# Computed mutations in a minibinder against the MecI repressor

Trp23 is the only tryptophan among the target residues at this site, which lies on the methicillin resistance regulatory protein MecI, from Planctomycetota. Around it the target offered a largely apolar, helical surface (Ala16, Val80, Met84, Leu88, Leu100, Val101, Leu104) edged by charged residues such as Arg81, Arg86 and Lys119. The binder was a helical minibinder of 94 residues. In the starting model, its Leu25 and Leu26 covered the area around Trp23 and Met84, its Ile40, Phe41 and Tyr44 lay along Val101, and its Phe74 packed against Ile105, Val110 and Ile115.

Every structure here was computed, and each verdict on binding is a prediction drawn from how the modeled interface scored, not a measurement. Each design was compared with the parent, meaning the best design up to that point.

Target sequence: MTRKTNNRVELTKCEAEVMEVVWDRQCVTVNDVVDSIDRNLAYTTVLTTMRILEDKGIVARGEKIGRALTYTAKVSRDQVRAGMLRALTDQLFGGSARSLVLSLIQSEAVSIDDIEAVKHAAAQLDDGQRGL

Starting binder, the first parent: SFYRFLNSPEERRRAIEGEDSPFPLLRDLLEDMPGLIRLIFEVYVEEADEEEVEEFLRQLRERARSGSARERGFYEVFADVWRRYRERKRREAQ

Computed backbone of the complex, before any changes:
């Protein structure tokens, strides 16, 4: 029985915080990220994190604004969320995606309204990548 | 367990607020239950083999035939996710 494998993007907490700014603003400098994150992070910490994200292929350099390099995302928020969900599953269930699905179906947190919203969003999909 | 995580605010907070945890991105997703539902189904169909998914789909269909609107809804959503996945894979195999 062959198990399919996927390459998934997994981020540290600091990387995730940086990426939220990149996704929200679409094109950022390191200073833009420093100014946007809720907690005090040193410029050098954000710069190092951005370089790590670039090395992982998660962001790409864009055109400069003045002397400052800009960065844009190469992966979507949903791609990263899928990788993080899988990492959480591995930590809690030993990598059983079936356990994820069974837990979802049995969950009291999922309402009929939630399920109907999935159907409405799916009706608007065009075999696309990103959400609506 | 993931069931407790999904159904317990305290367990969700504990997992998300861990030091150096990457899971803060999941907080917003857990408050977007429709998005979480779809993502979980997508992760499953990516990892399971076709035979497993087809058996699971059959089980969902059976529950939907005798179950609530909730069970019918889960069947419909999962079937759509599976259909779109198969169509994508068919195109990629060309």
């Amino acid at each position: 029985m062959t198990r399919k494998t996927n390459n998934r993007v997994e981020l540290t907490k600091c990387e995730a915080e940086v990426m939220e700014v990149v996704w929200d603003r679409q094109c950022v400098t390191v200073n833009d990220v420093v100014d946007s994150i809720d907690r005090n992070l040193a410029y050098t910490t954000v710069l190092t994190t951005m370089r790590i994200l670039e090395d992982k292929g998660i962001v790409a350099r864009g055109e400069k604004i003045g002397r400052a390099l800009t960065y844009t995302a190469k992966v979507s928020r949903d791609q990263v969320r899928a990788g993080m969900l899988r990492a959480l599953t591995d930590q809690l269930f030993g990598g059983s995606a079936r356990s994820l699905v069974l837990s979802l179906i049995q969950s009291e947190a999922v309402s009929i309204d939630d399920i109907e919203a999935v159907k409405h969003a799916a009706a608007q999909l065009d075999d696309g990548q990103r959400g609506l | 367990s993931f069931y407790r995580f999904l159904n317990s605010p305290e367990e969700r907070r504990r997992a998300i607020e861990g030091e150096d945890s990457p899971f803060p991105l999941l907080r917003d997703l857990l408050e977007d239950m429709p998005g979480l539902i779809r993502l979980i189904f997508e992760v499953y169909v990516e990892e399971a083999d076709e035979e497993e998914v087809e058996e699971f789909l059959r089980q969902l269909r059976e529950r939907a035939r005798s179950g609530s609107a909730r069970e019918r809804g889960f069947y419909e959503v999962f079937a759509d996710v599976w259909r779109r996945y198969r169509e994508r894979k068919r195109r990629e195999a060309q």

## Asp49Glu

The first design changed Asp49, in a binder loop, to glutamate. The aspartate made only a marginal contact with the target's Thr2. The mutation is predicted to be neutral, and the parent was kept. Glu49 had no lasting contact with the target, while the binder's Leu26 gained packing on Leu88. Both side chains are acidic and neither was held firmly, which probably explains the small effect.

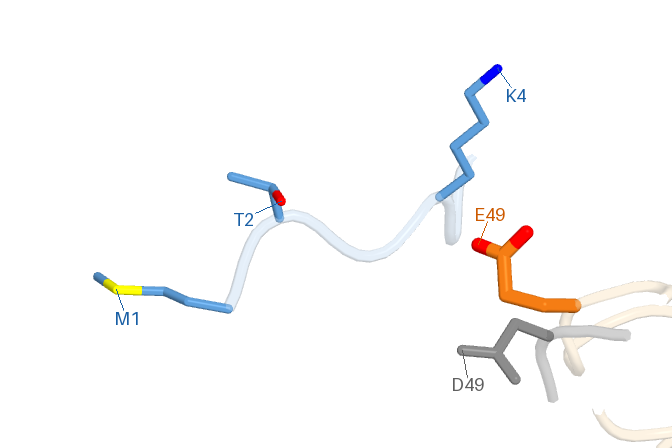
Close-up of Asp49Glu, with the old side chain gray, the new one orange and the target's Met1, Thr2 and Lys4 blue. Only one of the repeated predictions is pictured each time, with dashes for its possible hydrogen bonds; some don't hold up in repeat predictions, and the text doesn't count them.

## Glu87Met

Glu87, on the last helix of the binder, was replaced by methionine. The glutamate had no steady contact with the target. In the prediction the design came out level with the parent, which stayed in place. Met87 made no steady contact either, so exchanging a charged side chain for an apolar one here probably had little bearing on the interface.

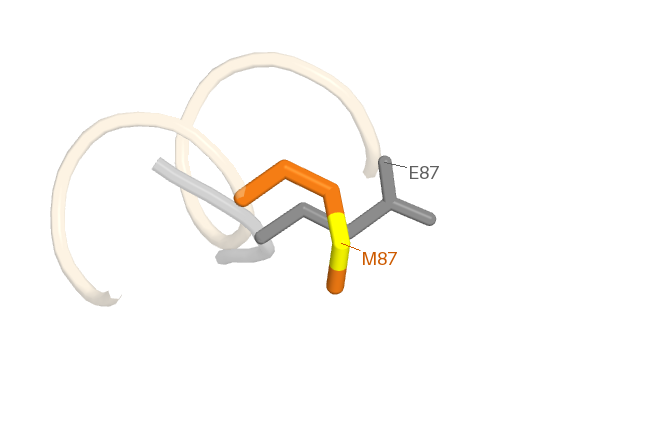
Close-up of Glu87Met, with the old binder laid onto the new pose and no target residue close enough to be drawn.

## Glu47Gln

Glu47, on the binder's fourth helix, packed on the target's Arg86 and Ala97 and formed a salt bridge with Arg86. Glutamine is similar in size but uncharged. The mutation is predicted to be harmless, with no gain, and was not carried forward. Gln47 kept the packing on Ala97 but lost its contacts with Arg86. The neighboring Glu46 formed a salt bridge with Arg86 instead, which may have offset the lost charge.

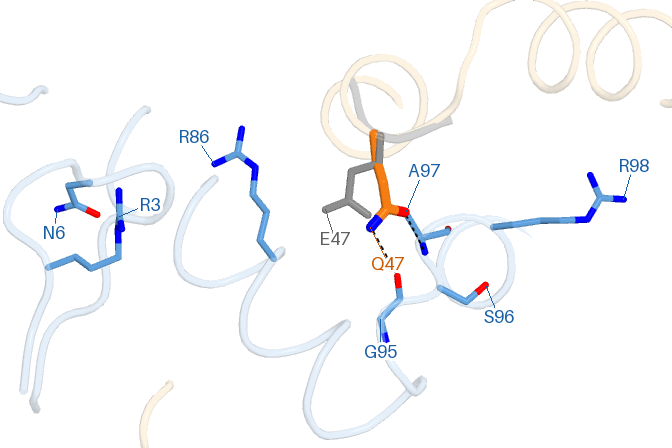
Close-up of Glu47Gln, with the target's Arg3, Asn6, Arg86, Gly95, Ser96, Ala97 and Arg98.

## Phe74Asp

Phe74, on the last helix, packed on the target's Ile105, Val110 and Ile115. This design put aspartate there, and the mutation is predicted to be strongly deleterious. The parent was retained. The model gave no trustworthy placement for this variant, so its contacts cannot be read. A likely reason is that a small, charged side chain is poorly suited to an apolar patch that an aromatic ring had covered.

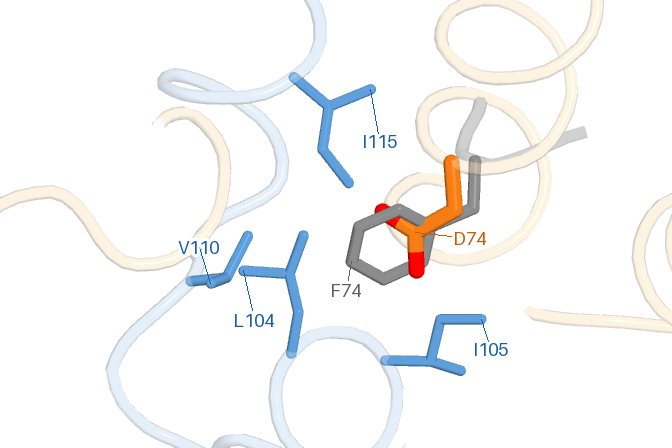
Close-up of Phe74Asp, with the variant laid onto the earlier design's pose and the target's Leu104, Ile105, Val110 and Ile115.

## Leu25Phe

Leu25, on the third helix, packed on Ala16, Glu20, Trp23, Val80 and Met84 of the target. Phenylalanine is also apolar, but larger. The prediction put this design on a par with the parent, which did not change. Phe25 kept Ala16, Val80 and Met84 and added Arg81, but gave up Glu20 and Trp23. The binder's Pro34 also lost its packing on Val118. Gains and losses may roughly have balanced.

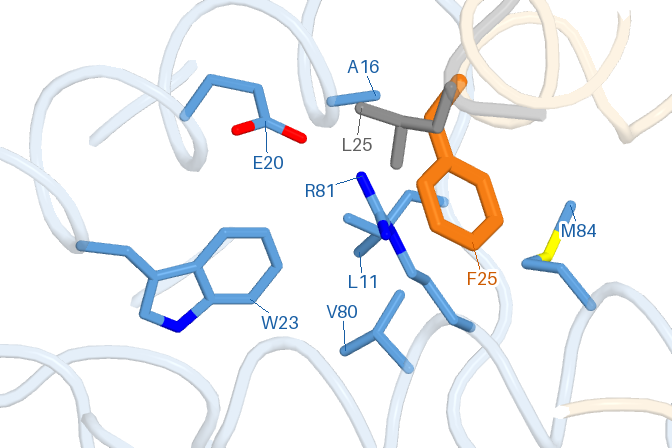
Close-up of Leu25Phe, with the target's Leu11, Ala16, Glu20, Trp23, Val80, Arg81 and Met84.

## Ile37Leu

Ile37, on the fourth helix, packed on the target's Leu104, Val110, Asp114 and Val118. Leucine has the same number of carbons, arranged differently. The mutation is predicted to be neutral, and the parent stood. Leu37 held Leu104 and Val118 and reached Ile115, but lost Val110 and Asp114. Elsewhere, the binder's Tyr3 gained Ser107, while Phe5, Pro34 and Glu47 each lost a contact. Similar size and apolar character probably kept the change mild.

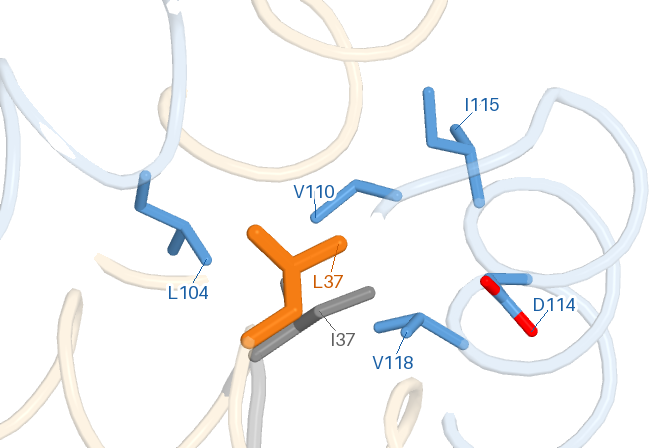
Close-up of Ile37Leu, with the target's Leu104, Val110, Asp114, Ile115 and Val118.

## Arg12Ile

Arg12, on the second helix, had no steady contact with the target. This design replaced the long, charged side chain with a compact apolar one. It came out ahead in the prediction and became the new parent. Ile12 packed on the target's Leu92 and Phe93, and the binder's Ile16 gained Leu88. Pro22 packed on Glu10 and formed a backbone-to-backbone hydrogen bond with Leu11. In exchange, the binder's Phe2 lost Phe93, Leu100 and Ser103. The gain probably owes something to an apolar side chain meeting an apolar patch.

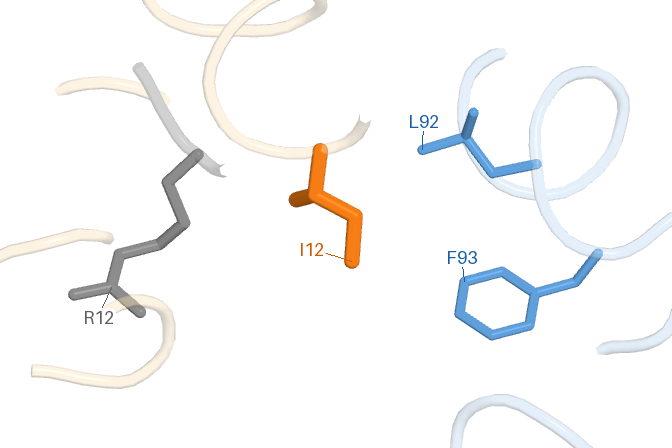
Close-up of Arg12Ile, with the old binder laid onto the new pose and the target's Leu92 and Phe93.

## Leu26Phe

In the new parent, Leu26 on the third helix packed on the target's Arg81, Met84 and Leu85. Phenylalanine took its place, and the mutation is predicted to be harmful. The parent was kept. Phe26 still packed on Arg81 and Met84 but no longer on Leu85. The binder's Pro22 lost both its contacts, with Glu10 and Leu11, and Phe23 lost Ala87, although Leu25 gained Glu20 and Glu47 packed on Arg86. The larger ring may have fitted less well in a space that leucine filled.

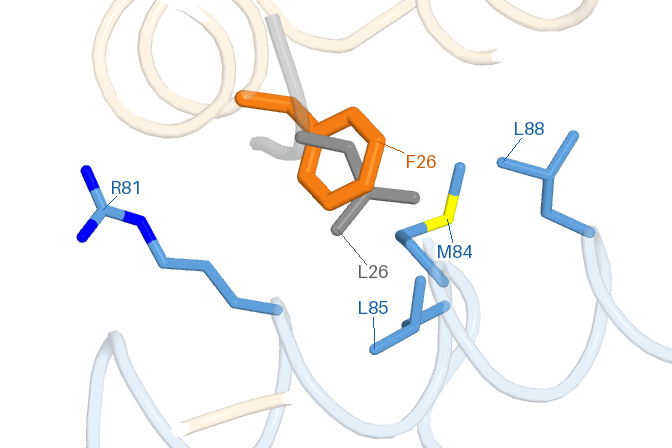
Close-up of Leu26Phe, with the target's Arg81, Met84, Leu85 and Leu88.

## Leu25Thr

Leu25 in this parent packed on Ala16, Trp23, Val80, Arg81 and Met84, and its backbone hydrogen-bonded to Arg81. Threonine is smaller and carries a hydroxyl. The design came out behind in the prediction and was set aside. Thr25 kept the backbone hydrogen bond but packed only on Glu20 and Met84. Ile12 lost Phe93, and Pro22 lost its contacts with Glu10 and Leu11. The likely cause is reduced apolar cover around Trp23 and Val80.

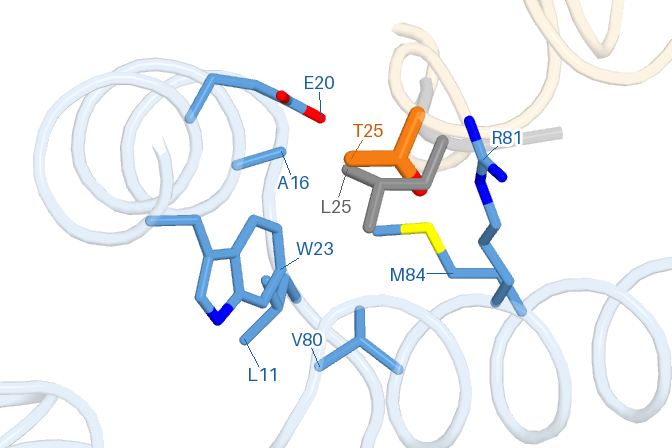
Close-up of Leu25Thr, with the target's Leu11, Ala16, Glu20, Trp23, Val80, Arg81 and Met84.

## Val43Phe

Val43, on the fourth helix, packed on the target's Ala82 and Leu85. The replacement was the much larger phenylalanine. It is predicted to be neutral, and the parent remained. Phe43 kept Leu85 and reached Arg86, Thr89, Ala97 and Leu100, but lost Ala82. The binder's Asp28 and Glu46 lost salt bridges with Arg81 and Arg86, and Leu39 lost Ala82. The wider apolar contact may have been offset by those losses.

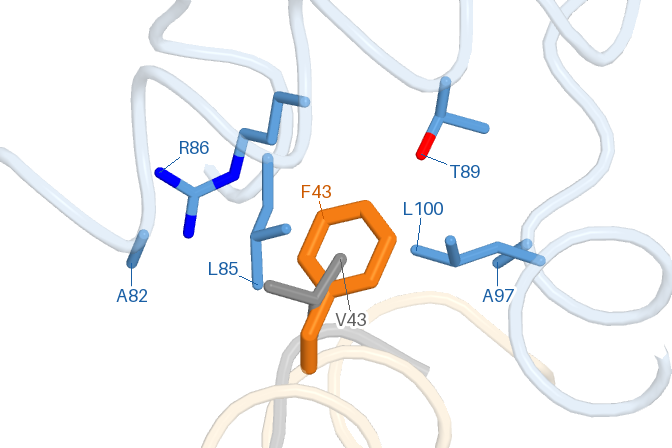
Close-up of Val43Phe, with the target's Ala82, Leu85, Arg86, Thr89, Ala97 and Leu100.

## Leu25Phe in the Arg12Ile parent

The same change at Leu25 was now made in the Arg12Ile parent, where the leucine packed on Ala16, Trp23, Val80, Arg81 and Met84 and its backbone hydrogen-bonded to Arg81. This time the mutation is predicted to be deleterious, and it was not kept. Phe25 retained every packing contact except Trp23, and the backbone hydrogen bond was gone. Pro22 lost Glu10 and Leu11, and Pro24 lost Leu11. Losing Trp23 cannot be the whole explanation, since that also happened in the neutral first test. The added losses nearby may account for the difference.

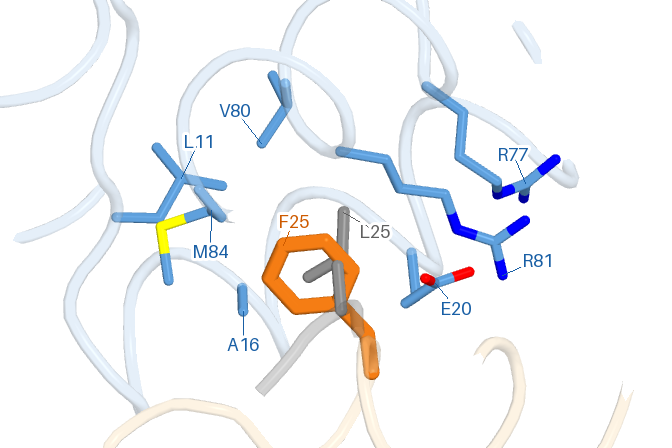
Close-up of Leu25Phe in the Arg12Ile parent, with the target's Leu11, Ala16, Glu20, Arg77, Val80, Arg81 and Met84.

## Leu29Phe

Leu29, on the third helix, packed on the target's Arg81. Phenylalanine was introduced here, and the prediction placed the design behind the parent, which was retained. Phe29 packed on Arg81 just as leucine had, so its own contacts do not explain the result. The losses lay elsewhere: Pro22's backbone hydrogen bond with Leu11, Leu25's with Arg81, and Glu47's salt bridge with Arg8. The bulkier ring may have disturbed its surroundings.

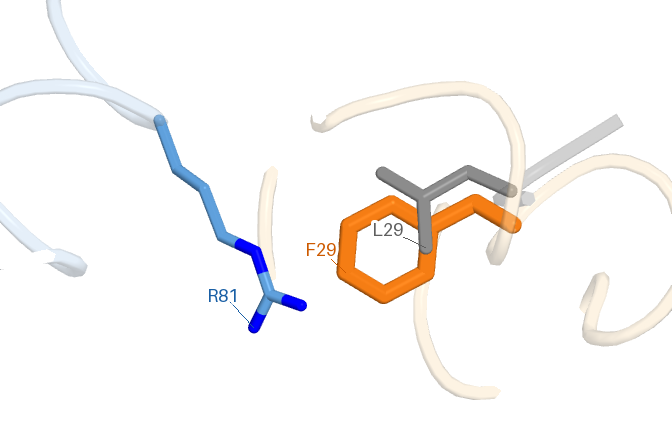
Close-up of Leu29Phe, with the target's Arg81.

## Phe23Leu

Phe23, in a binder loop, packed on Met84, Ala87, Leu88 and Gln91 of the target. Leucine is apolar too, but smaller and without a ring. The mutation is predicted to be harmful, and the parent was kept. Leu23 made only slight contact with Met84. Ile12 lost Phe93, and Pro22 lost Glu10 and Leu11. The smaller side chain probably could not cover the surface that the aromatic ring had covered.

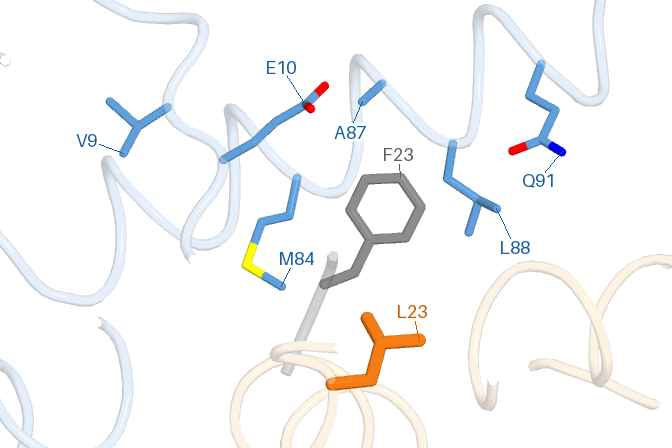
Close-up of Phe23Leu, with the target's Val9, Glu10, Met84, Ala87, Leu88 and Gln91.

## Leu25Val

At Leu25, with the parent contacts already described, valine offered a shorter apolar side chain. The design is predicted to be worse than the parent, and was dropped. Val25 kept the backbone hydrogen bond to Arg81 and packed on that residue, but lost Ala16, Trp23, Val80 and Met84. Pro22 and Pro24 also lost their contacts with Leu11, and Pro22 its packing on Glu10. Being apolar was apparently not enough; the side chain also seems to need length.

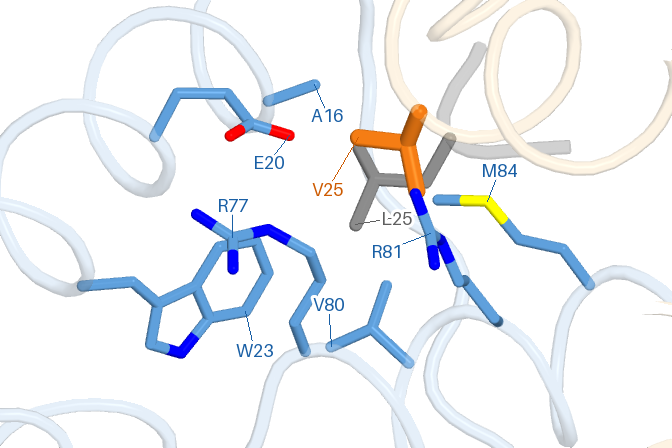
Close-up of Leu25Val, with the target's Ala16, Glu20, Trp23, Arg77, Val80, Arg81 and Met84.

## Leu25Gly

Glycine at the same position removed the side chain altogether. This too is predicted to be deleterious, and the parent stayed. Only faint contacts with Arg81 and Met84 remained, and the backbone hydrogen bond to Arg81 was lost. Ile12 lost Phe93 and Pro22 lost Glu10 and Leu11, while Leu6 gained Ser103. Without a side chain, the apolar surface here was probably left largely uncovered.

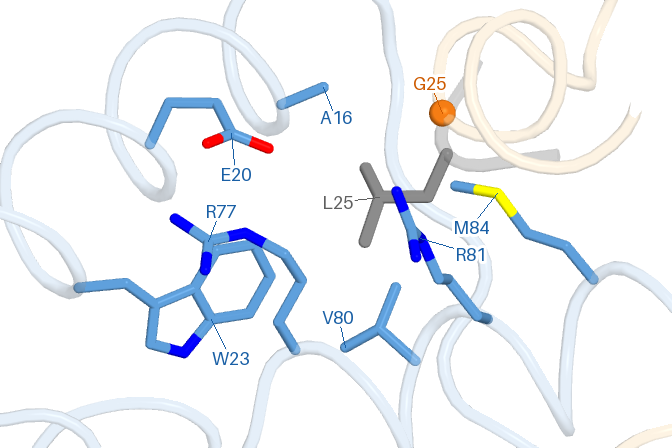
Close-up of Leu25Gly, with the target's Ala16, Glu20, Trp23, Arg77, Val80, Arg81 and Met84.

## Glu47Asp

In this parent, Glu47 formed salt bridges with the target's Arg8 and Arg86 and packed on Ala97. Aspartate keeps the negative charge on a shorter side chain. The mutation is predicted to be beneficial, and the design became the parent. Asp47 packed on Arg86 and kept that salt bridge, but lost Arg8 and Ala97. The charge still suits Arg86, yet the contacts do not show why the shorter acid did better.

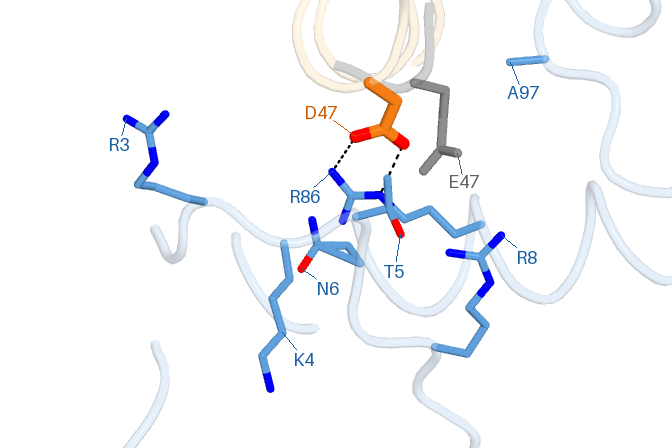
Close-up of Glu47Asp, with the target's Arg3, Lys4, Thr5, Asn6, Arg8, Arg86 and Ala97.

## Pro24Asn

Pro24, at the start of the third helix, packed on the target's Leu11, Ala16 and Met84. Asparagine is polar and can hydrogen-bond through its side chain. The prediction showed no real difference, so the parent was unchanged. Asn24 hydrogen-bonded to the backbone of Leu11 and Thr12 in place of the packing, and Phe23 packed on Gln91. One kind of contact may simply have compensated for the other.

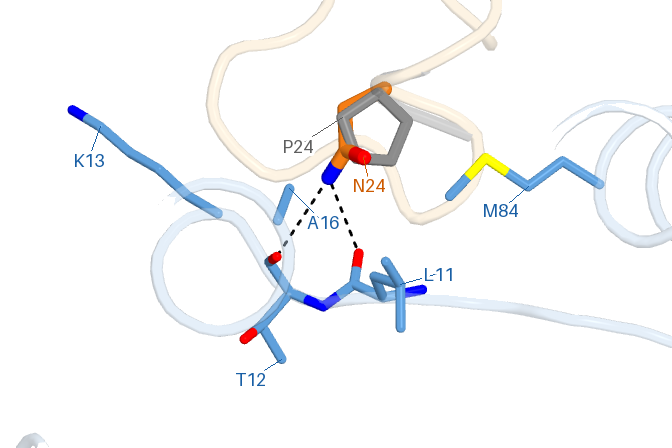
Close-up of Pro24Asn, with the target's Leu11, Thr12, Lys13, Ala16 and Met84.

## Arg84Tyr

Arg84, on the last helix, hydrogen-bonded to the backbone of Ala122, packed on that residue and formed a salt bridge with Asp126. Tyrosine is uncharged and aromatic. The change is predicted to be harmless but no improvement, and was not adopted. Tyr84 only grazed Asp126. The arginine's contacts, though attractive on paper, seem to have contributed little to the prediction.

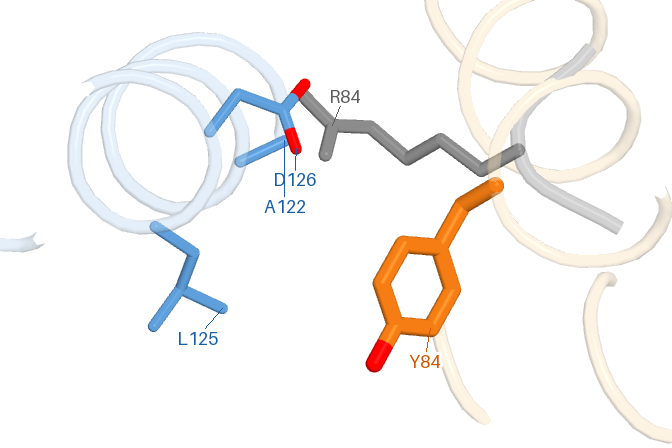
Close-up of Arg84Tyr, with the target's Ala122, Leu125 and Asp126.

## Phe74Tyr

Phe74 packed on Ile105, Val110 and Ile115, as it had in the starting design. Tyrosine keeps the aromatic ring and adds a hydroxyl. The mutation is predicted to be neutral, and the parent held. Tyr74 packed on the same three residues, while the binder's Arg70 lost its hydrogen bond to the backbone of Ile105. Keeping the ring probably preserved most of what mattered here.

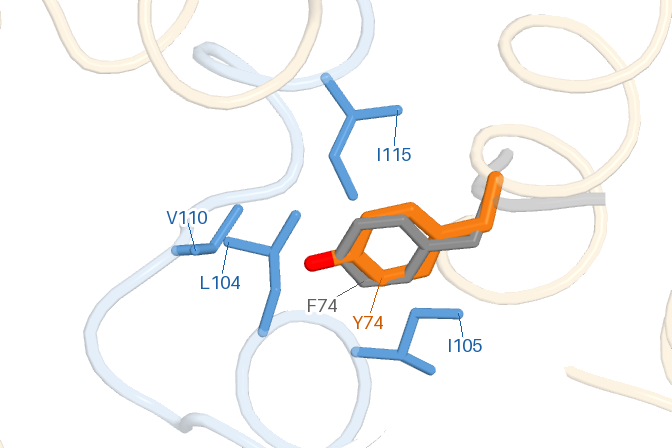
Close-up of Phe74Tyr, with the target's Leu104, Ile105, Val110 and Ile115.

## The best design

The best design overall carried Arg12Ile + Glu47Asp, and is predicted to be far better than the starting binder.

Final binder: SFYRFLNSPEEIRRAIEGEDSPFPLLRDLLEDMPGLIRLIFEVYVEDADEEEVEEFLRQLRERARSGSARERGFYEVFADVWRRYRERKRREAQ

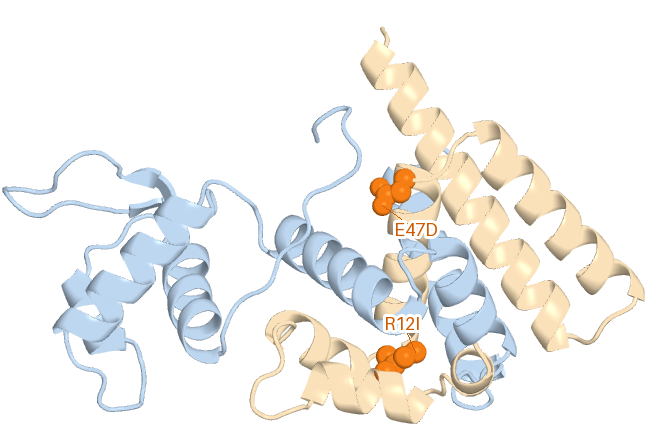
The whole final complex, with the target pale blue, the binder pale orange and the side chains that differ from the start shown as orange spheres.

## What this target wants from a binder

The predictions favor close apolar cover of the target's helices. Position 25 mattered most consistently: leucine suited the surface around Trp23, Val80 and Met84, whereas threonine, valine and glycine all fell behind. Phenylalanine there was neutral in the starting design but harmful after Arg12Ile, so its effect depended on context. Leucine was also preferred to phenylalanine at positions 26 and 29, although the contacts at 29 do not say why.

Aromatic side chains suited two places. Position 23 favored phenylalanine over leucine against Met84, Ala87 and Leu88. Position 74 accepted phenylalanine or tyrosine against Ile105, Val110 and Ile115, but aspartate was strongly unfavorable. At position 12, isoleucine beside Phe93 was better than an arginine with no steady contact.

Near Arg86, an acid at position 47 is a sensible choice, and aspartate was preferred to glutamate. Charge is not the full story, because glutamine was neutral in the starting design. Positions 24, 37, 43, 49, 84 and 87 tolerated the single changes tried.

The predictions therefore favor keeping fitted leucines and aromatic rings, and adding apolar side chains where they can reach exposed apolar patches. They advise against placing a charge in the pocket at position 74, trimming Leu25, or assuming that a larger side chain will bind better. Binder positions 40, 41 and 44 also packed along Val101 in the final model, but they were never varied, so their importance remains untested.